The target is a bacterial oxidoreductase of the short-chain dehydrogenase/reductase family. Its site consists of an exposed strand, the helices on either side and nearby loops, and we approach it with a 70-residue minibinder.

The target sequence: MYAFTPNLLKQPSATIVNVSSALAFVPLPATPTYSATKAAVHSFTQSLRVQLADSPVEVIELAPPGVRTTLLGQENDEHAMPLEAFLDEIFKLLDISPTPQELVVERAKPLRFAEANGSHGEVLKMLAGYKPPAE

The starting binder: SEEELEEYLRKRAELMAKVMEASQIVASSREELRERIREVVELQEKLLREDQKQNNFLEKLRRILFGEEQ

Computed backbone of the complex, before any changes:
Amino acid sequence: MYAFTPNLLKQPSATIVNVSSALAFVPLPATPTYSATKAAVHSFTQSLRVQLADSPVEVIELAPPGVRTTLLGQENDEHAMPLEAFLDEIFKLLDISPTPQELVVERAKPLRFAEANGSHGEVLKMLAGYKPPAE
Amino acid sequence: SEEELEEYLRKRAELMAKVMEASQIVASSREELRERIREVVELQEKLLREDQKQNNFLEKLRRILFGEEQ
Repeated sequence: MYAFTPNLLKQPSATIVNVSSALAFVPLPATPTYSATKAAVHSFTQSLRVQLADSPVEVIELAPPGVRTTLLGQENDEHAMPLEAFLDEIFKLLDISPTPQELVVERAKPLRFAEANGSHGEVLKMLAGYKPPAE
Repeated sequence: SEEELEEYLRKRAELMAKVMEASQIVASSREELRERIREVVELQEKLLREDQKQNNFLEKLRRILFGEEQ
């Protein structure tokens, strides 16, 4: 993640989008390595934003929910958001002035804010029973 | 066996590196972001599935080697 930062500081403007996940905030036990890595992305993004605060570089975190990416109309994965609907919502958030530092679509908010809401343990318990559909 | 555990740990480390590497988009303008984000989300879905497969293998191996009833 540090590989491009020095070059960006030499430019008039640039945008960094670090893609974390709702699973950074409440892990999916079936995918522990992915969830843990996304938590590290979230933590790193917080530090990066502070380090670049006096620069023209825009730092945005994107925390997606479960997103259906390859199987439109696949049977009934109601837990995953269609990819195009996700992108449409993200771009509405990007159009806000000022743009939010963290882009969280409505579908992702229950996980993203579970700890603040006092529901983290309950949400983690629900995720412990969830296994993503096989491809 | 010790060889199987070492291979598993190596695969976990490789997966972490792939997820970290794929998590950053650097753009000179916002116009390119829609396709860049689509590509990242699609790749991240594949990496999530790989983690699931690795985790299922470990659970199966643990039960065989230790005989636990859960």

All structures here are computed, as is every verdict on whether binding rises, falls or holds steady.

At the outset, binder residues 23 to 27 pair backbone to backbone with target residues 15 to 19. The binder's first helix lies against target T33, Y34 and T37. Its second runs from target E58 and F91, past L87 and F86, to the turn at target residues 30 to 34. Each trial alters the incumbent, the best design so far, and changes always refer to binder residues.

We begin in the second helix with D51→S, which ranks better. The aspartate hydrogen-bonds to the backbone of target T33 and Y34. Serine keeps those bonds and still touches target T31 and Y34, while binder L47 gains contact with Y34. A small, neutral hydroxyl probably serves this turn without the cost of burying a charge. This design becomes the incumbent.

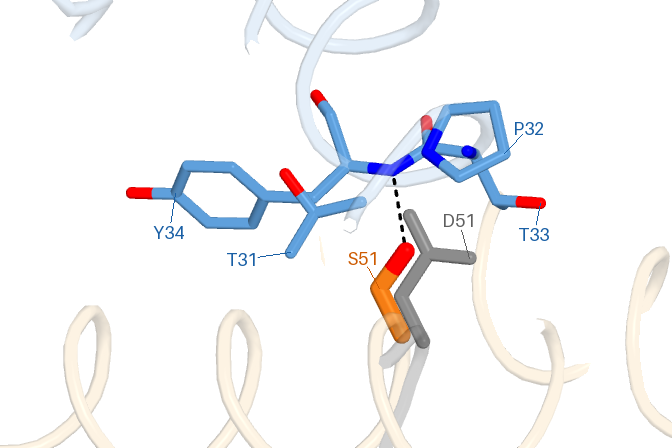
D51→S beside target T31, P32, T33 and Y34, with the old side chain gray, the new one orange and target residues blue. Dashes in these pictures mark polar contacts in a single prediction; the text counts only contacts that most of the models share.

Next come I25→L, L47→K and R49→Q, and predicted affinity is much lower. Leucine preserves the strand pairing with target V17, and glutamine reaches target L72 and Q74. But lysine gives up the contact with target Y34, and binder S51 loses its bond to target T33. Uncovering the tyrosine ring may be costly, though no single change is isolated.

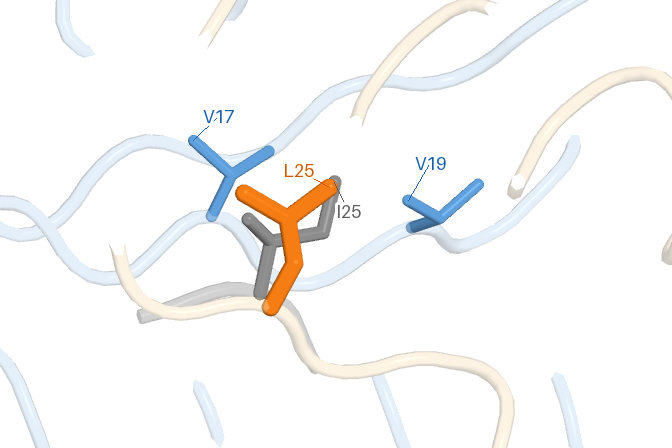
I25→L with target V17 and V19.

The combination L33→Y, E45→D and L47→A ranks worse. Tyrosine bonds to the backbone of target T15, but binder A27 stops pairing with that residue, and binder R30 loses its salt bridge to target E58. Alanine still touches target Y34, and position 45 stays peripheral. The bulky ring may be disturbing the end of the strand.

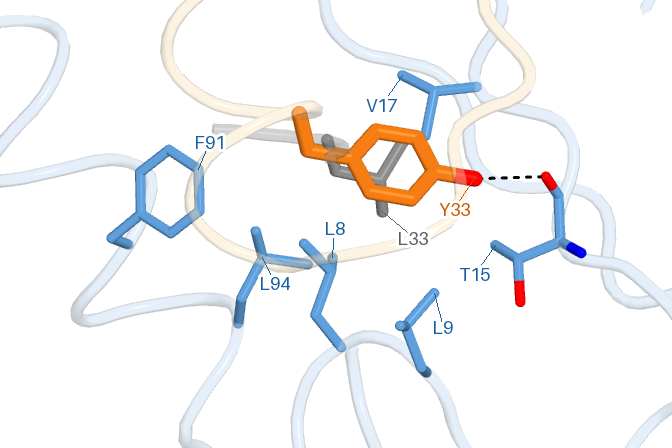
L33→Y among target T15, V17, F91 and L94.

With N56→R, predicted affinity is essentially unchanged. The asparagine has no lasting contact and arginine only grazes target A134, so there seems little to gain here. The incumbent stays.

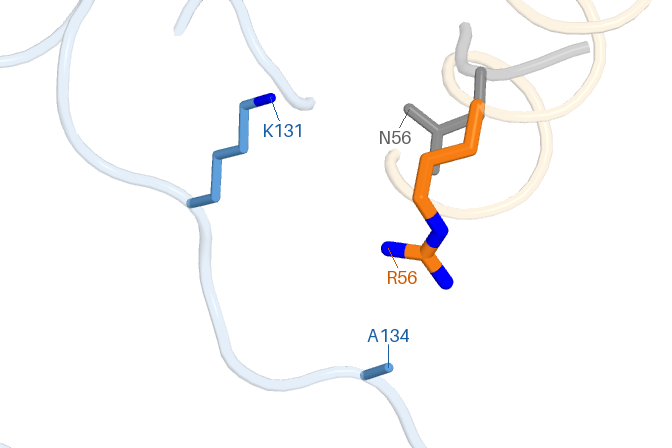
N56→R near target K131 and A134.

R49→I ranks about level with the incumbent and is not kept. Both side chains merely brush target P133, isoleucine also Q74, which suggests the charge matters little at this rim.

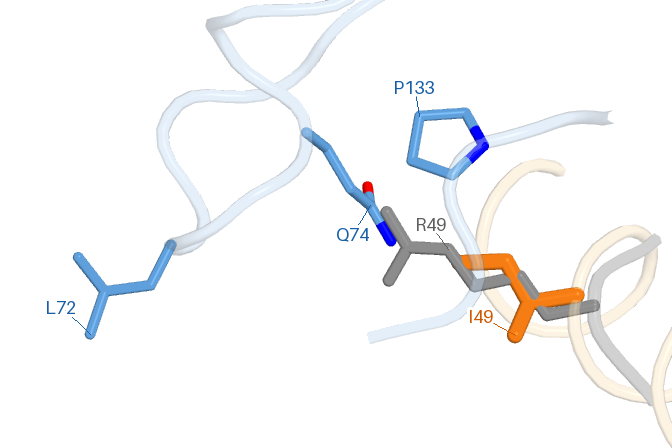
R49→I near target L72, Q74 and P133.

Together, Q24→A, E45→Y and R49→F are expected to reduce affinity. Tyrosine finds target L72 and Q74, while phenylalanine hardly engages. On the binder's strand, alanine surrenders glutamine's contact with target I16 and its hydrogen bond to N18. That loss plausibly outweighs the new rim contacts, although the aromatics may share the blame.

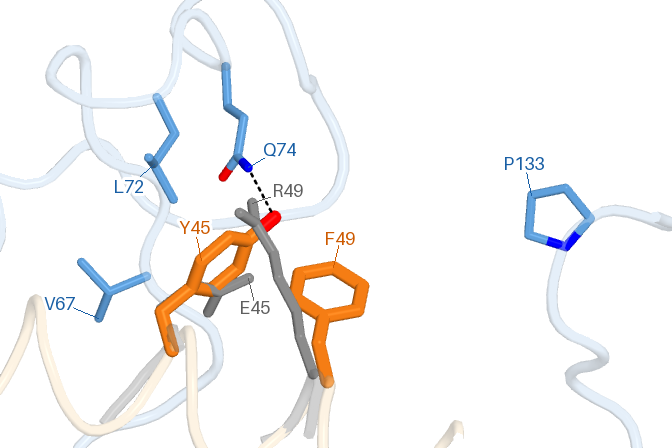
E45→Y and R49→F with target V67, L72, Q74 and P133.

In the first helix, M20→F leaves the ranking about where it was. Methionine rests on target T37 and V41, and the ring extends that patch to A40 and F44. There is room for it, but the extra contact brings no evident benefit, and methionine stays.

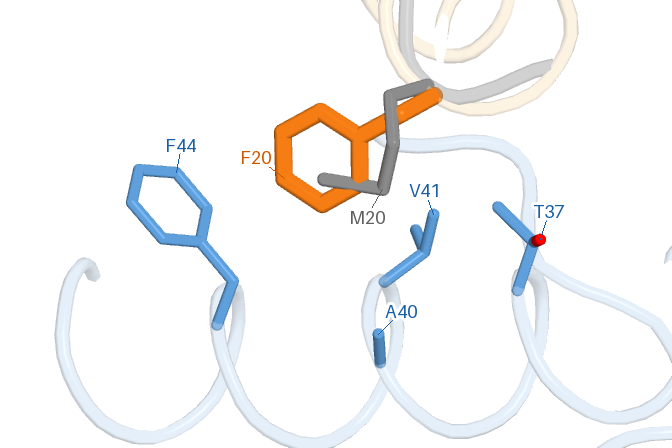
M20→F against target T37, A40, V41 and F44.

V19→I, V40→A and R49→K are expected to preserve affinity. Isoleucine meets the same target residues as valine: Y34, T37 and K38. Alanine loosens the contact with target V19, and lysine remains marginal. These modest swaps may each be harmless or may offset one another. None is carried forward.

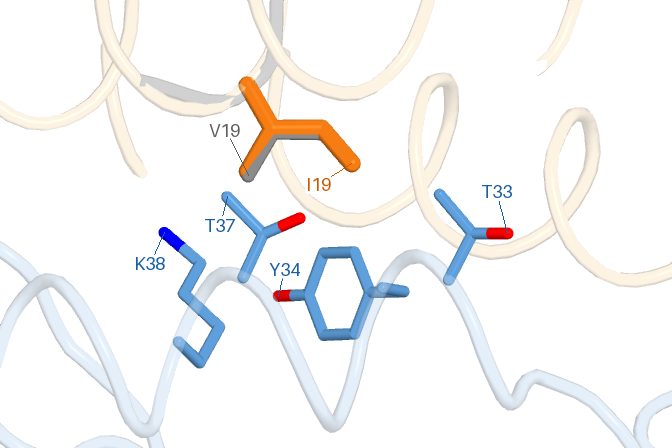
V19→I with target T33, Y34, T37 and K38.

For R38→F, Q52→D and N55→L, the design ranks far worse. Phenylalanine touches target L83 but cannot replace arginine's salt bridge to E84. Aspartate trades contact with target P132 for a hydrogen bond to T33, and leucine leaves target A30 and P32 behind. With losses at both the middle and the end of the helix, we cannot single out a cause.

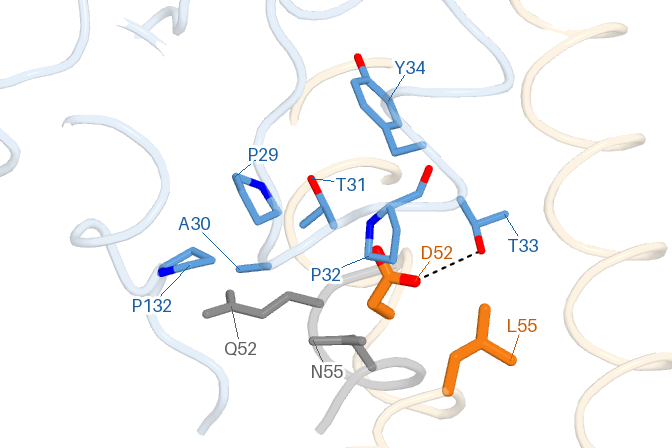
Q52→D and N55→L near target A30, P32, T33 and P132.

Returning to position 51, S51→L lowers predicted affinity. Leucine still touches target Y34, but has no hydroxyl to bond with the target backbone. Binder R12 and L15 also lose contact with target T33, as though the larger side chain were wedging the partners apart.

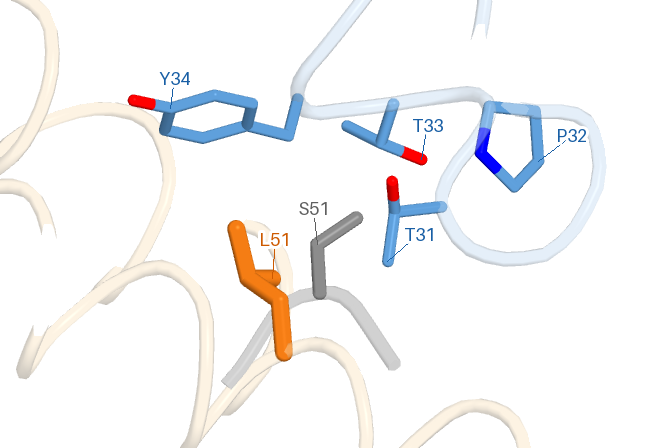
S51→L at target T31, P32, T33 and Y34.

In the loop before the binder's strand, S23→D is expected to reduce affinity sharply. The serine hydroxyl bonds to the backbone of target V19 and to K38. Aspartate retains the main-chain pairing but loses both side-chain bonds. A nearby lysine might seem to invite an acid, yet this spot apparently needs a small group that can donate a hydrogen bond as well as accept one.

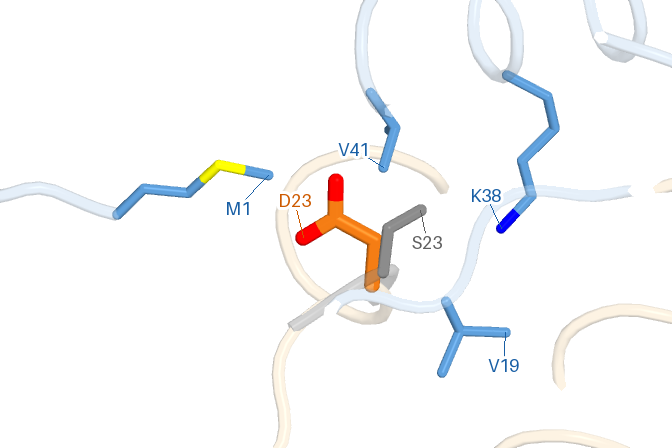
S23→D with target V19, K38 and V41.

M16→A, R30→P and S51→N together rank far worse. Position 16 is marginal either way, and asparagine keeps the bonds to the backbone of target T33 and Y34. Proline, however, forfeits arginine's salt bridge to target E58 and its hydrogen bonds to L94 and T99. Binder R34 also loses a salt bridge to target D95. Proline is the likeliest cause, though it is not tested alone.

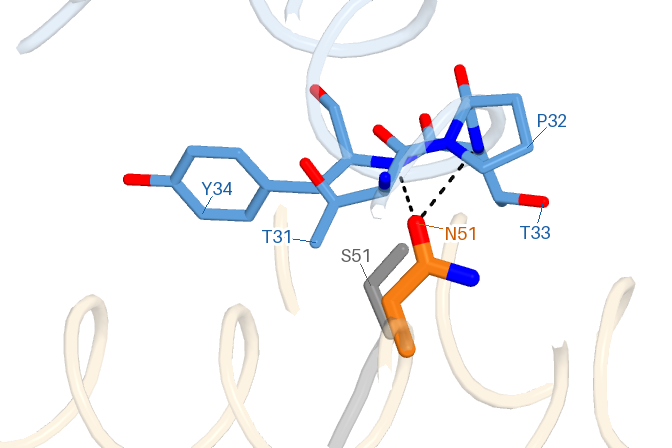
S51→N beside target T31, P32, T33 and Y34.

After K53→F, predicted affinity is far lower. Neither side chain holds a contact with the target. Binder L47 does part from target Y34, and binder S51 loses its bond to T33, but the contacts do not explain so large a drop.

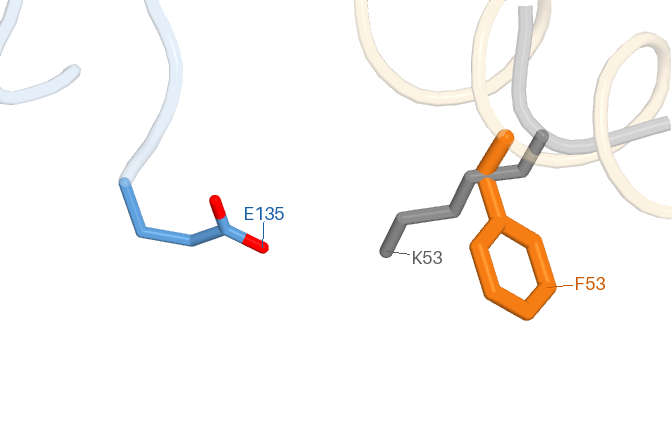
K53→F with target E135.

S51→A ranks worse. Alanine touches target T31 but makes no hydrogen bonds to the turn, and binder L47 and N55 slip off target Y34 and P32, respectively. Since only the hydroxyl is removed, small size alone appears insufficient.

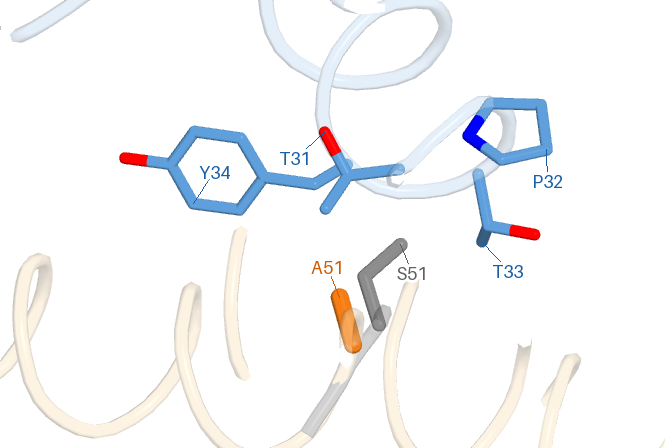
S51→A at target T31, P32, T33 and Y34.

E45→Q makes no real difference to predicted affinity. Glutamine settles against target V67, which glutamate only skims, but the charge seems unimportant here. The incumbent stands.

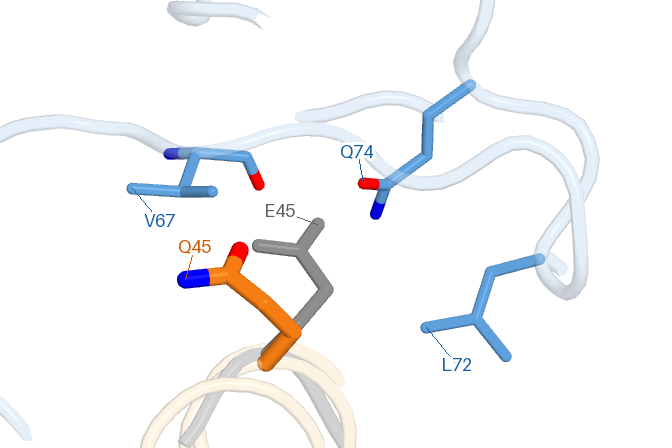
E45→Q near target V67, L72 and Q74.

With V40→Y, V41→I and L48→F, the ranking is far worse. Isoleucine keeps contact with target F86, but tyrosine loses target V19, and phenylalanine loses leucine's contacts with target T31, Y34 and P132. Binder I37 also leaves target L62. The rings may be too bulky for this face of the helix, though their effects cannot be separated.

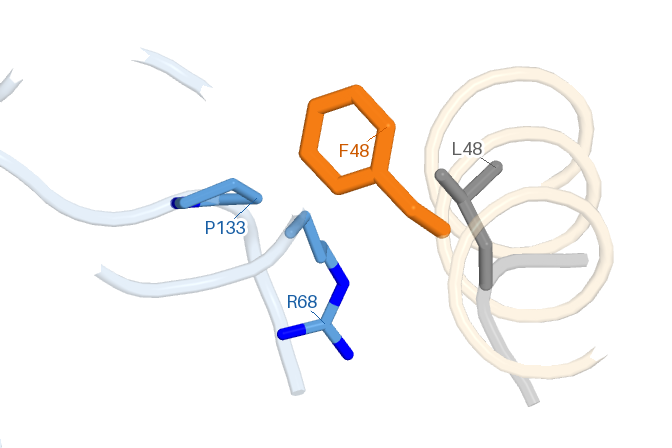
L48→F with target R68 and P133, the old binder laid onto the new pose.

L48→I, Q52→I and Q54→L are expected to enhance affinity. I48 retains target Y34, while I52 keeps target P132 and picks up T31, which position 48 releases. Position 54 still only grazes target T33. Binder S51 loses its bond to T33 but keeps the one to Y34. Nonpolar side chains may fit better between the turn and the proline, though credit belongs to the set. This design becomes the incumbent.

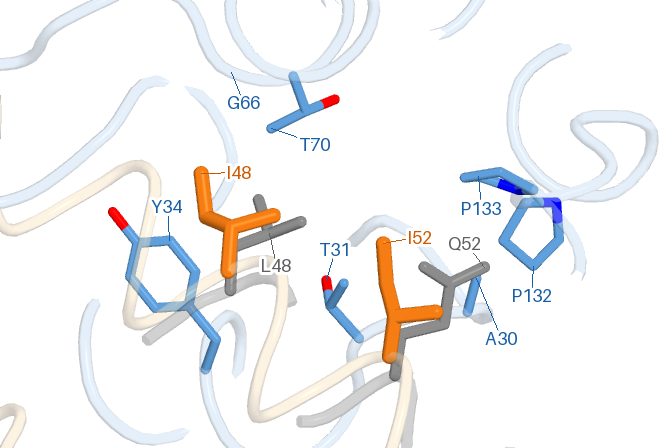
L48→I and Q52→I with target A30, T31, Y34 and P132.

That is the best design overall. It carries D51→S, L48→I, Q52→I and Q54→L, and ranks far better than the start, with a confidently predicted interface.

Its sequence: SEEELEEYLRKRAELMAKVMEASQIVASSREELRERIREVVELQEKLIRESIKLNNFLEKLRRILFGEEQ

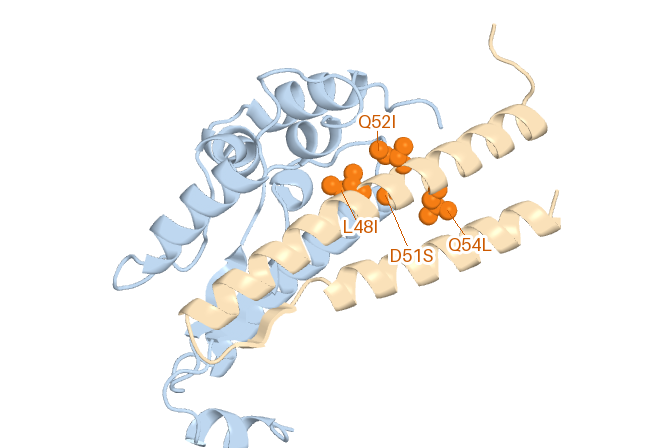
The final complex, with the target pale blue, the binder pale orange and side chains that differ from the start as orange spheres.

So what does this target want? The predictions favor a binder that pairs with the exposed strand and places small hydroxyls at two spots: position 23, beside target V19 and K38, and position 51, against the backbone at target Y34. Serine beats aspartate at both, and also beats alanine and leucine at 51.

With less certainty, since the evidence comes from combined changes, they favor moderate aliphatic side chains at binder 33, 40, 41, 47, 48 and 52, glutamine at 24 facing target N18, and arginines at 30 and 38 facing target E58 and E84. Binder positions 20, 45, 49 and 56 tolerate the single substitutions tried but offer no predicted gain.

The modelled results argue against acids at 23 and 51 and, more tentatively, against proline at 30 and aromatic rings at 33, 38, 40 and 48. They also disfavor phenylalanine at 53, a reminder that a residue can matter without touching the target.